The binder covered a mostly helical face of a hemerythrin-like domain-containing protein from Betaproteobacteria. Aromatic and leucine side chains lay there among many glutamates, with a short loop at one edge. Every structure and binding outcome described here came from computational prediction, not measurement.

Target sequence: MAVRVHWDNNYDTGVEVVDARHRQIVAHCNALADCIDHPEGGAAGDRQFDETLAVLMALARESFSIKEVLLAEGGSHEVDDLRFEGEEFDFLASEIMTTENFERIELQSFLALWWRGHLVGAANKFRSLGRQRSVVSDRQ

Starting antibody Fv: VH: EVKLVESGGGLVKPGGSLKLSCTASGITYNNVLMSWVRQIPEKRLEWVASINKKDNTYYPDSVKGRFTISRDNVRNILYLQMSSLRSEDTALYYCARGVFLRYWGQGTLVTVSS VL: DIVMTQAAFSNPVTLGTSASISCRSTKSLLYSNGLNYLYWYLQKPGQSPQLLIYQLVLRASGVPDRFSSSGSGTDFTLRISRVEAEDVGVYYCAQQRMATSTFGGGTKLEIK

The two are predicted to dock like this:
Amino acid sequence: MAVRVHWDNNYDTGVEVVDARHRQIVAHCNALADCIDHPEGGAAGDRQFDETLAVLMALARESFSIKEVLLAEGGSHEVDDLRFEGEEFDFLASEIMTTENFERIELQSFLALWWRGHLVGAANKFRSLGRQRSVVSDRQ
Amino acid sequence: EVKLVESGGGLVKPGGSLKLSCTASGITYNNVLMSWVRQIPEKRLEWVASINKKDNTYYPDSVKGRFTISRDNVRNILYLQMSSLRSEDTALYYCARGVFLRYWGQGTLVTVSS
Amino acid sequence: DIVMTQAAFSNPVTLGTSASISCRSTKSLLYSNGLNYLYWYLQKPGQSPQLLIYQLVLRASGVPDRFSSSGSGTDFTLRISRVEAEDVGVYYCAQQRMATSTFGGGTKLEIK
Repeated sequence: MAVRVHWDNNYDTGVEVVDARHRQIVAHCNALADCIDHPEGGAAGDRQFDETLAVLMALARESFSIKEVLLAEGGSHEVDDLRFEGEEFDFLASEIMTTENFERIELQSFLALWWRGHLVGAANKFRSLGRQRSVVSDRQ
Repeated sequence: EVKLVESGGGLVKPGGSLKLSCTASGITYNNVLMSWVRQIPEKRLEWVASINKKDNTYYPDSVKGRFTISRDNVRNILYLQMSSLRSEDTALYYCARGVFLRYWGQGTLVTVSS
Repeated sequence: DIVMTQAAFSNPVTLGTSASISCRSTKSLLYSNGLNYLYWYLQKPGQSPQLLIYQLVLRASGVPDRFSSSGSGTDFTLRISRVEAEDVGVYYCAQQRMATSTFGGGTKLEIK
């Protein structure tokens, strides 16, 4: 069964550029679900899934780049955890970019679940950084 | 349908070497994570090697330095080179495909005995 | 060093009733992304292992919805509702992240 991600306030990092990219990623997870639930036949359907997946991977790489810079420049204690998640996604990307590695439903469901978990974790990291920086600012 | 067939098992003395092969029908190995998993007869499964499409290799401590996973992308064959074999390496060796170990072969038996 | 532990046998079950199979790990499989990296495999008699459940909650293609998995952290349960004769075999839990895996010892499901 394809998995759809519905935006939840728990996903909001409070950083507009990060949240905008995350919303695009969710939209593409759901576009993959559309490919599963309402398939176009033959080669056209295969191309649609693969093209949607390729855009998702590009969005993901941009999202990790932005988040890593922001957390590192902000002095976050959790930047290493984000880097590990980026490494995990890069590992998965080396296996994901061909549909021969997975049944399409298995891949779609995994990506949707993985990103949903990542969005919550990322939101927590950015909210934690905001609290960290607010405490310093209040002392001055 | 993906079918994986292992070969190269047999009887070998402790300290010896053996090279296992895994072939697939209907699909190639060069774009996917491939793994070797062994099963002590009627008992537990133990992962022993993986290779990803970038040829990065991974091993548990129990076989690191003794086993080498490799593949021939032209012939579409996965290999496991085993050396310094011990009696505890006696097992049925499966090749498996995918990050989730989605597809498995039927296994080839390796017996390490004096 | 993660160790996955399963009882060697389930309680025998009557066809059409439910079975539960437990799995424990020595370290939490719940990561900061809120996901548990737990997998279930079935090995039917004379066959190779087959994937049932990946990432704790996702059923592999072709696996009936009477199979479900739950738990978190270190304690996990596979539930089989309406057990059928073809469900006989050994069930393995595994922790897997990236390219590495650790399997439990397997639990044999028996039918009365």

Binder residues are marked VH or VL and numbered sequentially along each chain; unmarked residues belong to the target. Each round was built on, and compared with, the best design so far, the incumbent.

## Round 1

VL Tyr37Leu/Leu58Thr replaced a tyrosine hydrogen-bonded to Glu88 and a leucine resting on Ser109 and Leu113. Predicted binding moved sharply downward. The variant could not be placed on the target with confidence, so its contacts were unknown. Losing a hydroxyl at one site and hydrophobic surface at the other could each have contributed.

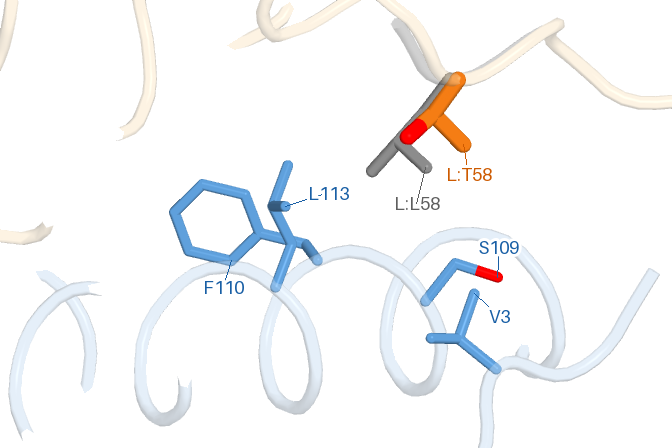
VL Leu58Thr is overlaid on the earlier pose near Ser109, Phe110 and Leu113, with the old side chain gray, the new one orange and target residues blue. Dashes in these pictures mark polar contacts in a single prediction; the text follows the consensus of the predictions, so the two can differ.

## Round 2

VL Asn33Ser/Leu58Val shortened the same leucine, along with an asparagine that grazed Glu85, Glu88 and the stretch from Trp114 to His118. The predicted outcome was a steep decline. Again no reliable pose emerged. Valine kept the hydrophobic character but may have lacked leucine's reach, although the serine could also have been responsible.

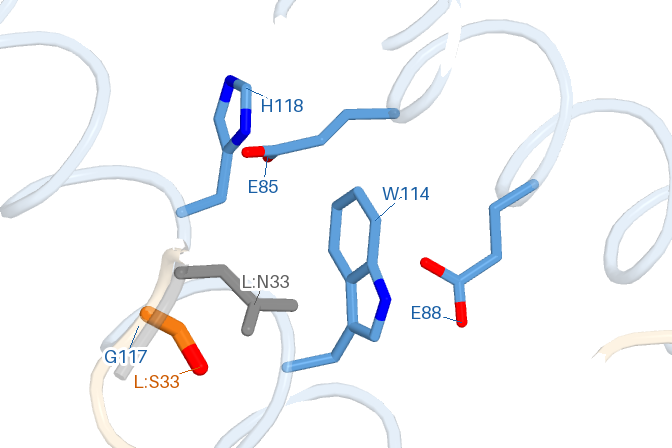
VL Asn33Ser is overlaid on the earlier pose beside Glu85, Glu88 and Trp114.

## Round 3

VL Tyr37Asp/Tyr54Met removed the tyrosine at Glu88 and a framework tyrosine that lay against Glu106 and Phe110, hydrogen-bonding to the Glu106 backbone. The pair was expected to lower affinity. The binding mode was uncertain, but aspartate would plausibly repel Glu88, and methionine had no hydroxyl to offer.

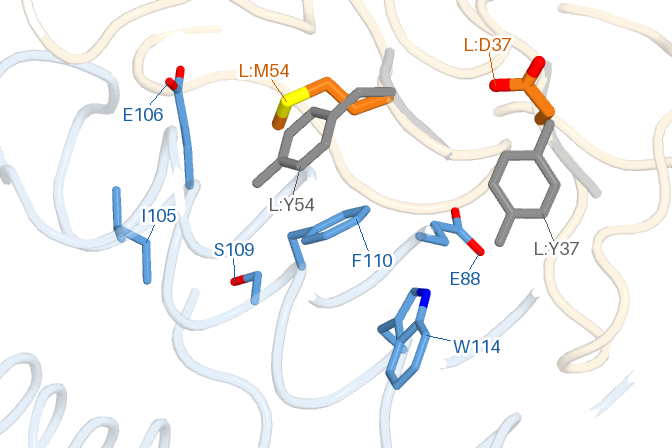
VL Tyr37Asp/Tyr54Met is overlaid on the earlier pose among Glu88, Glu106 and Phe110.

## Round 4

VH Lys53Thr/Val99Ile changed a lysine touching Ser94 and a valine seated against Phe91, Leu92 and Glu95. Bearing these substitutions, the binder was predicted to bind much more strongly, and it became the incumbent. VH Thr53 hydrogen-bonded to Ser94 and Glu95, while VH Ile99 met Phe91, Glu95 and Phe102. A compact polar group and extra hydrophobic reach both seemed useful, though their shares could not be separated.

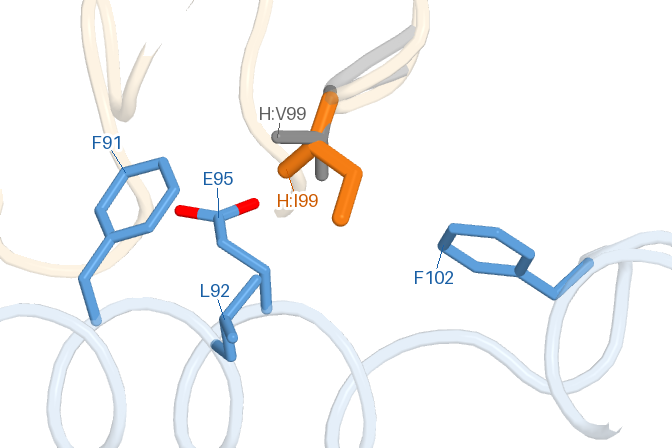
VH Val99Ile is shown with Phe91, Leu92, Glu95 and Phe102.

## Round 5

VH Asn52Asp with VL Gln55Tyr altered an asparagine at the fringe of Phe91 and Glu95 and a glutamine lying on Phe110 and Leu113. When both were applied, modelled binding went up, and both were carried forward.

VH Asp52 packed against Phe91. VL Tyr55 set its ring against Phe110 and Trp114 and hydrogen-bonded to Glu88, a plausible fit for a patch that was both aromatic and acidic. The pose also shifted, however, trading backbone hydrogen bonds with Glu95 for bonds from VH Arg97 to Thr98 and Thr99, so the cause remained open.

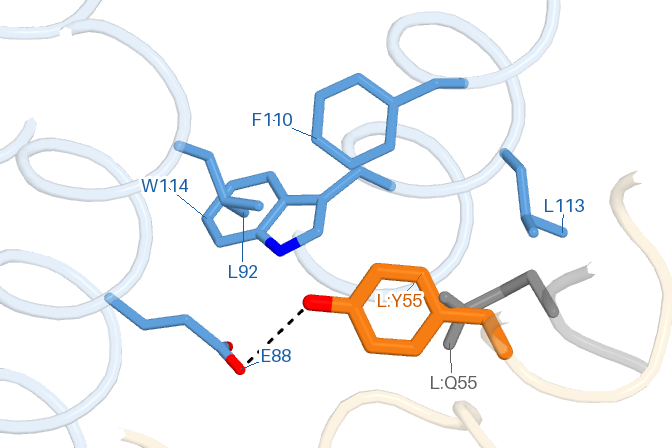
VL Gln55Tyr is shown with Glu88, Phe110, Leu113 and Trp114.

## Round 6

VH Tyr29Thr/Val32Tyr exchanged a tyrosine resting on Thr98 and a valine that only brushed Ser94, Glu95 and Thr98. Predicted binding moved in neither direction to speak of, and the incumbent stayed. VH Thr29 made no lasting contact, while VH Tyr32 packed on Glu95 and hydrogen-bonded to Thr98. The VH Arg97 hydrogen bonds disappeared, so gains and losses may have cancelled.

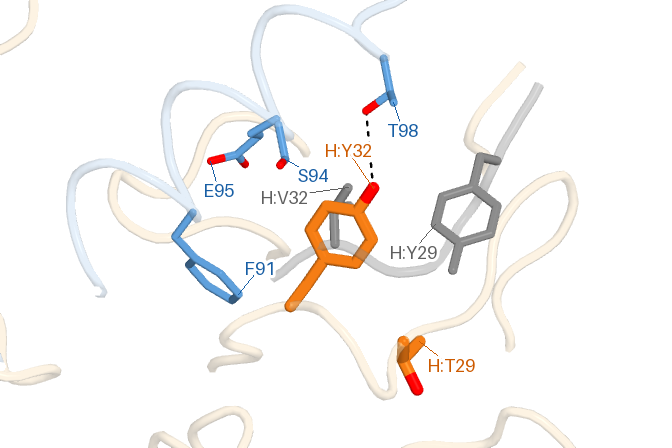
VH Tyr29Thr/Val32Tyr is shown near Ser94, Glu95 and Thr98.

## Round 7

VH Thr53Arg with VL Met98Phe enlarged two residues touching Phe91, the methionine also reaching Phe84. The computed result was a large decline in binding. In a shifted pose, VH Arg53 lay against Glu87 and VL Phe98 against Asp81 and Phe84. Both had left Phe91, and hydrogen bonds to Glu95, Thr98 and Thr99 were lost, suggesting that the added bulk was poorly accommodated.

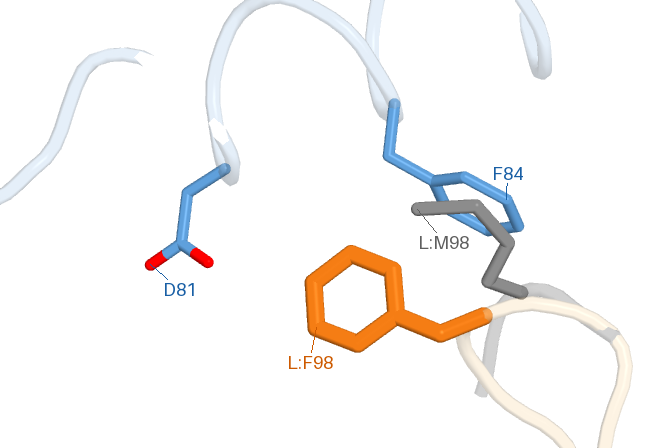
VL Met98Phe is shown near Asp81 and Phe84, with the old binder overlaid on the new pose.

## Round 8

VL Ser61Gly/Arg97Ser trimmed a serine hydrogen-bonded to Glu106 and the Glu103 backbone, and an arginine packed against Phe84. The substitutions were expected to lower affinity greatly. VL Gly61 kept only a backbone bond to Glu106, VL Ser97 scarcely reached Phe84, and the same VH hydrogen bonds were lost as in round 7. Grip had probably weakened at both ends of the site.

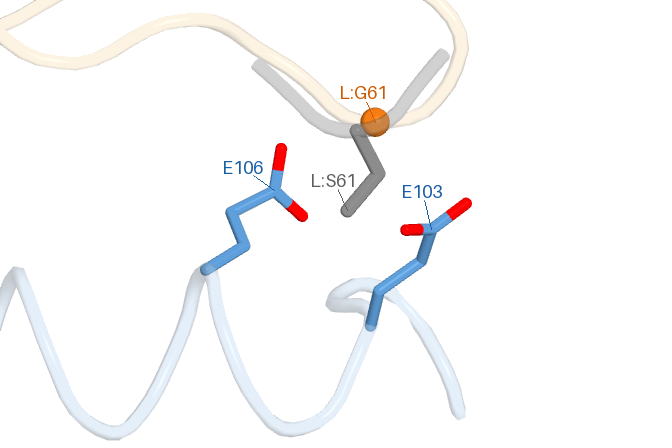
VL Ser61Gly is shown with Glu103 and Glu106.

## Round 9

VL Gly34Tyr added a side chain where there had been no steady target contact. With this substitution alone, the binder was predicted to bind more strongly, and it took over as incumbent. The ring covered Val120 and Gly121, and the tyrosine hydrogen-bonded to Asn124. Having no side chain, Gly121 likely left room for a ring to lie close against the helix.

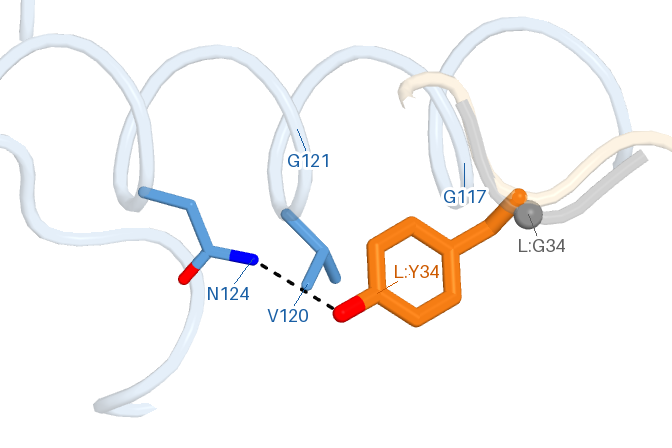
VL Gly34Tyr is shown with Val120, Gly121 and Asn124.

## Round 10

VL Asn33His/Tyr37His replaced an asparagine now packed against Glu85 and the tyrosine bonded to Glu88. With both applied, predicted binding went far down. VL His33 touched Trp114 instead, and VL His37 hardly met Glu88, perhaps because the shorter side chain could not span the gap. Several VH contacts also rearranged.

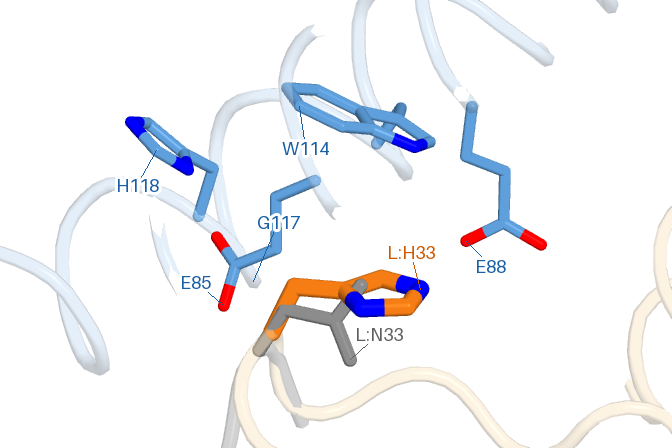
VL Asn33His is shown among Glu85, Glu88, Trp114 and His118.

## Round 11

VL Tyr34Gly/Tyr54Arg removed the ring over Val120 and Gly121 and the one against Glu106 and Phe110. The predicted direction for binding was steeply downward. VL Gly34 only grazed Gly117, and VL Arg54 formed no salt bridge with Glu106 despite its charge. Reversing round 9 presumably explained part of the loss, and arginine appeared to replace neither the packing nor the hydrogen bond of VL Tyr54.

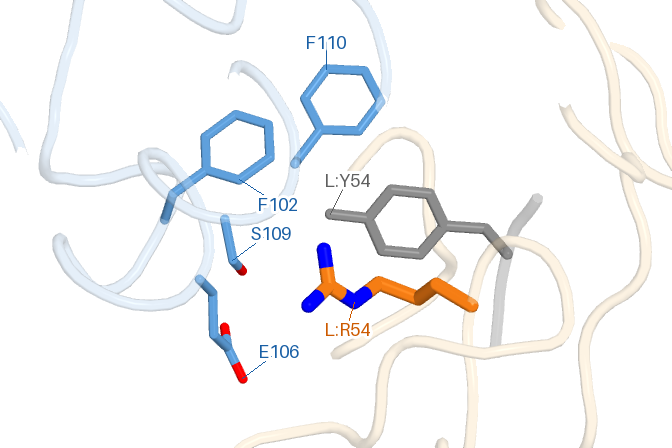
VL Tyr54Arg is shown with Glu106, Ser109 and Phe110.

## Round 12

VL Leu35Tyr/Leu58Asn changed two leucines flanking Leu113, the first also touching Trp114 and the second Ser109 and Phe110. The modelled outcome was a severe decline in binding. VL Tyr35 packed on Trp114 and bonded to its backbone, while VL Asn58 barely reached Phe110. Neither covered Leu113 any longer, and the new hydrogen bond apparently did not compensate.

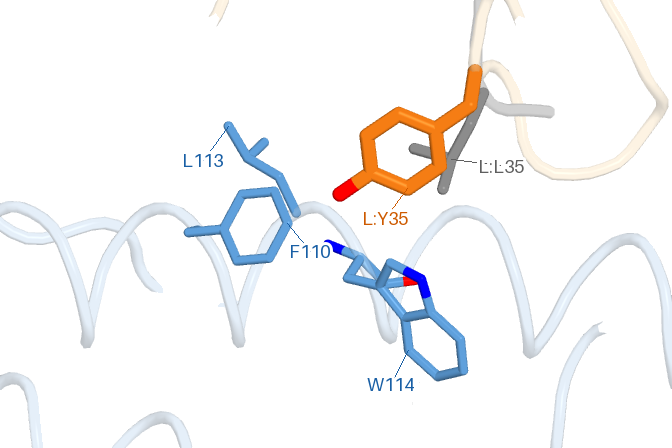
VL Leu35Tyr is shown with Phe110, Leu113 and Trp114.

## Round 13

VH Arg102Ser replaced an arginine that packed against Phe102 and formed a salt bridge with Glu106. This single substitution was expected to lower affinity. The serine had no stable contact, and VL Tyr54 also lost its hold on Glu106. The arginine may therefore have both paired with that glutamate and positioned it for the tyrosine.

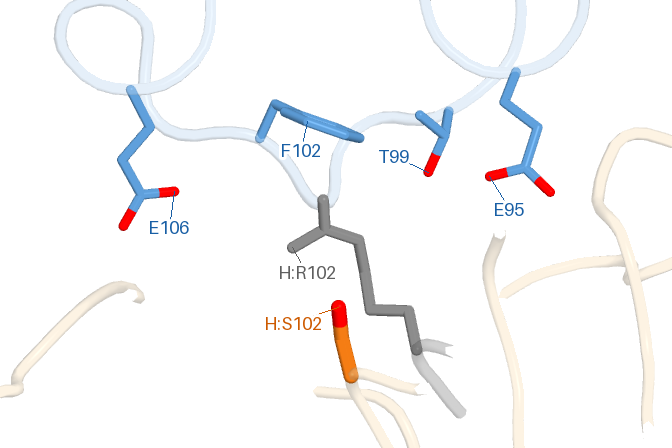
VH Arg102Ser is shown near Phe102 and Glu106.

## Round 14

VH Thr53Val/Arg97Glu altered two residues that by now made only glancing contact, the threonine with Phe91 and the arginine with Thr98 and Thr99. Carrying the pair, the binder was predicted to bind more strongly, and it became the incumbent.

VH Val53 packed against Phe91 and Ser94, VH Glu97 hydrogen-bonded to Asn101, and VH Lys54 gained Phe91 packing and a salt bridge with Glu87. These gains seemingly outweighed the like charges brought together, VH Glu97 near Glu95 and VH Asp52 near Glu87.

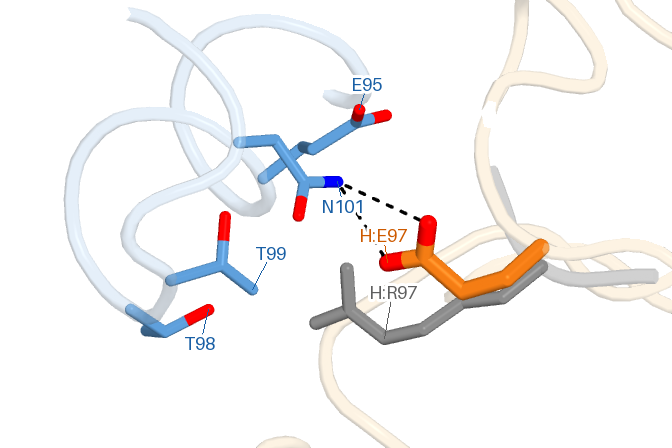
VH Arg97Glu is shown with Glu95, Thr98, Thr99 and Asn101.

## Round 15

VL Tyr37Leu/Tyr54Leu replaced the tyrosines hydrogen-bonded to Glu88 and Glu106. Once these were applied, computed binding dropped steeply. The pose shifted, with VL Leu37 against Leu92 and VL Leu54 against Glu106 but off Phe110. Both hydrogen bonds were gone, suggesting that hydrophobic bulk alone was insufficient here.

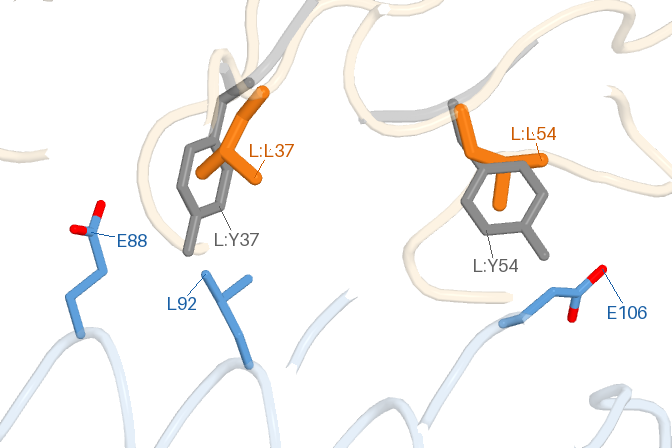
VL Tyr37Leu/Tyr54Leu is shown with Glu88, Leu92 and Glu106, the old binder overlaid on the new pose.

## Round 16

VH Glu97Thr with VL Tyr37Gln changed the glutamate bonded to Asn101 and the tyrosine that both bonded to and packed on Glu88. Predicted binding moved downward. VH Thr97 made no steady contact, and VL Gln37 kept the hydrogen bond but not the packing. Relieving the like-charge approach to Glu95 apparently did not repay these losses.

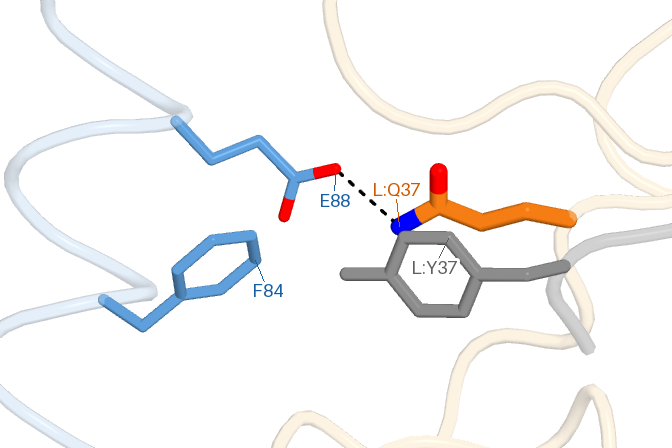
VL Tyr37Gln is shown with Phe84 and Glu88.

## What the predictions favored

The best design came from round 14 and carried VH Asn52Asp/Lys53Val/Arg97Glu/Val99Ile and VL Gly34Tyr/Gln55Tyr. It was predicted to bind far better than the starting Fv, with a confidently modelled interface.

Final sequence: VH: EVKLVESGGGLVKPGGSLKLSCTASGITYNNVLMSWVRQIPEKRLEWVASIDVKDNTYYPDSVKGRFTISRDNVRNILYLQMSSLRSEDTALYYCAEGIFLRYWGQGTLVTVSS VL: DIVMTQAAFSNPVTLGTSASISCRSTKSLLYSNYLNYLYWYLQKPGQSPQLLIYYLVLRASGVPDRFSSSGSGTDFTLRISRVEAEDVGVYYCAQQRMATSTFGGGTKLEIK

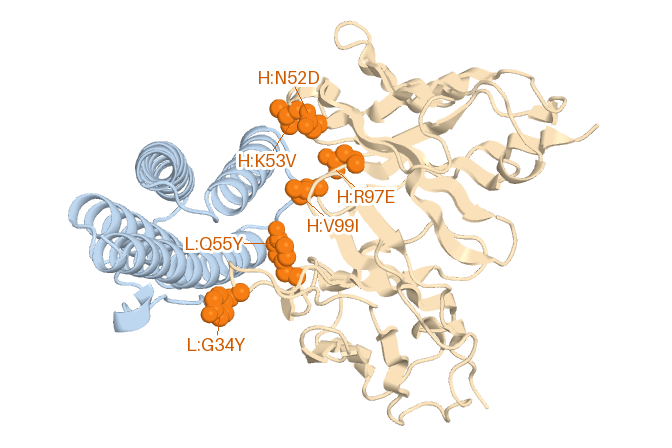
The final complex is shown with the target pale blue, the binder pale orange and the side chains that differ from the start as orange spheres.

The predictions favored tyrosines wherever a ring could pack while the hydroxyl found a partner: VL 37 and 55 at Glu88, VL 54 at Glu106, and VL 34 over Gly121 toward Asn124. Hydrophobic residues carried much of the rest, with leucines at VL 35 and 58 on Leu113, VL Met98 and VH Val53 around Phe91, and VH Ile99 and VH Phe100 against Leu92. Polar support came from VH Arg102 and VL Ser61 at Glu106, VH Lys54 at Glu87 and VH Glu97 at Asn101.

The predictions disfavored replacing VL Tyr37 or VL Tyr54, uncovering Leu113, crowding Phe91 and giving up the Glu106 salt bridge. Despite the acidic surface, positive charge was no general remedy, since both variants that introduced an arginine were predicted to bind far worse. Only VL Tyr34 and VH Arg102 were tested alone, so the other preferences remained inferences from paired substitutions and modelled contacts.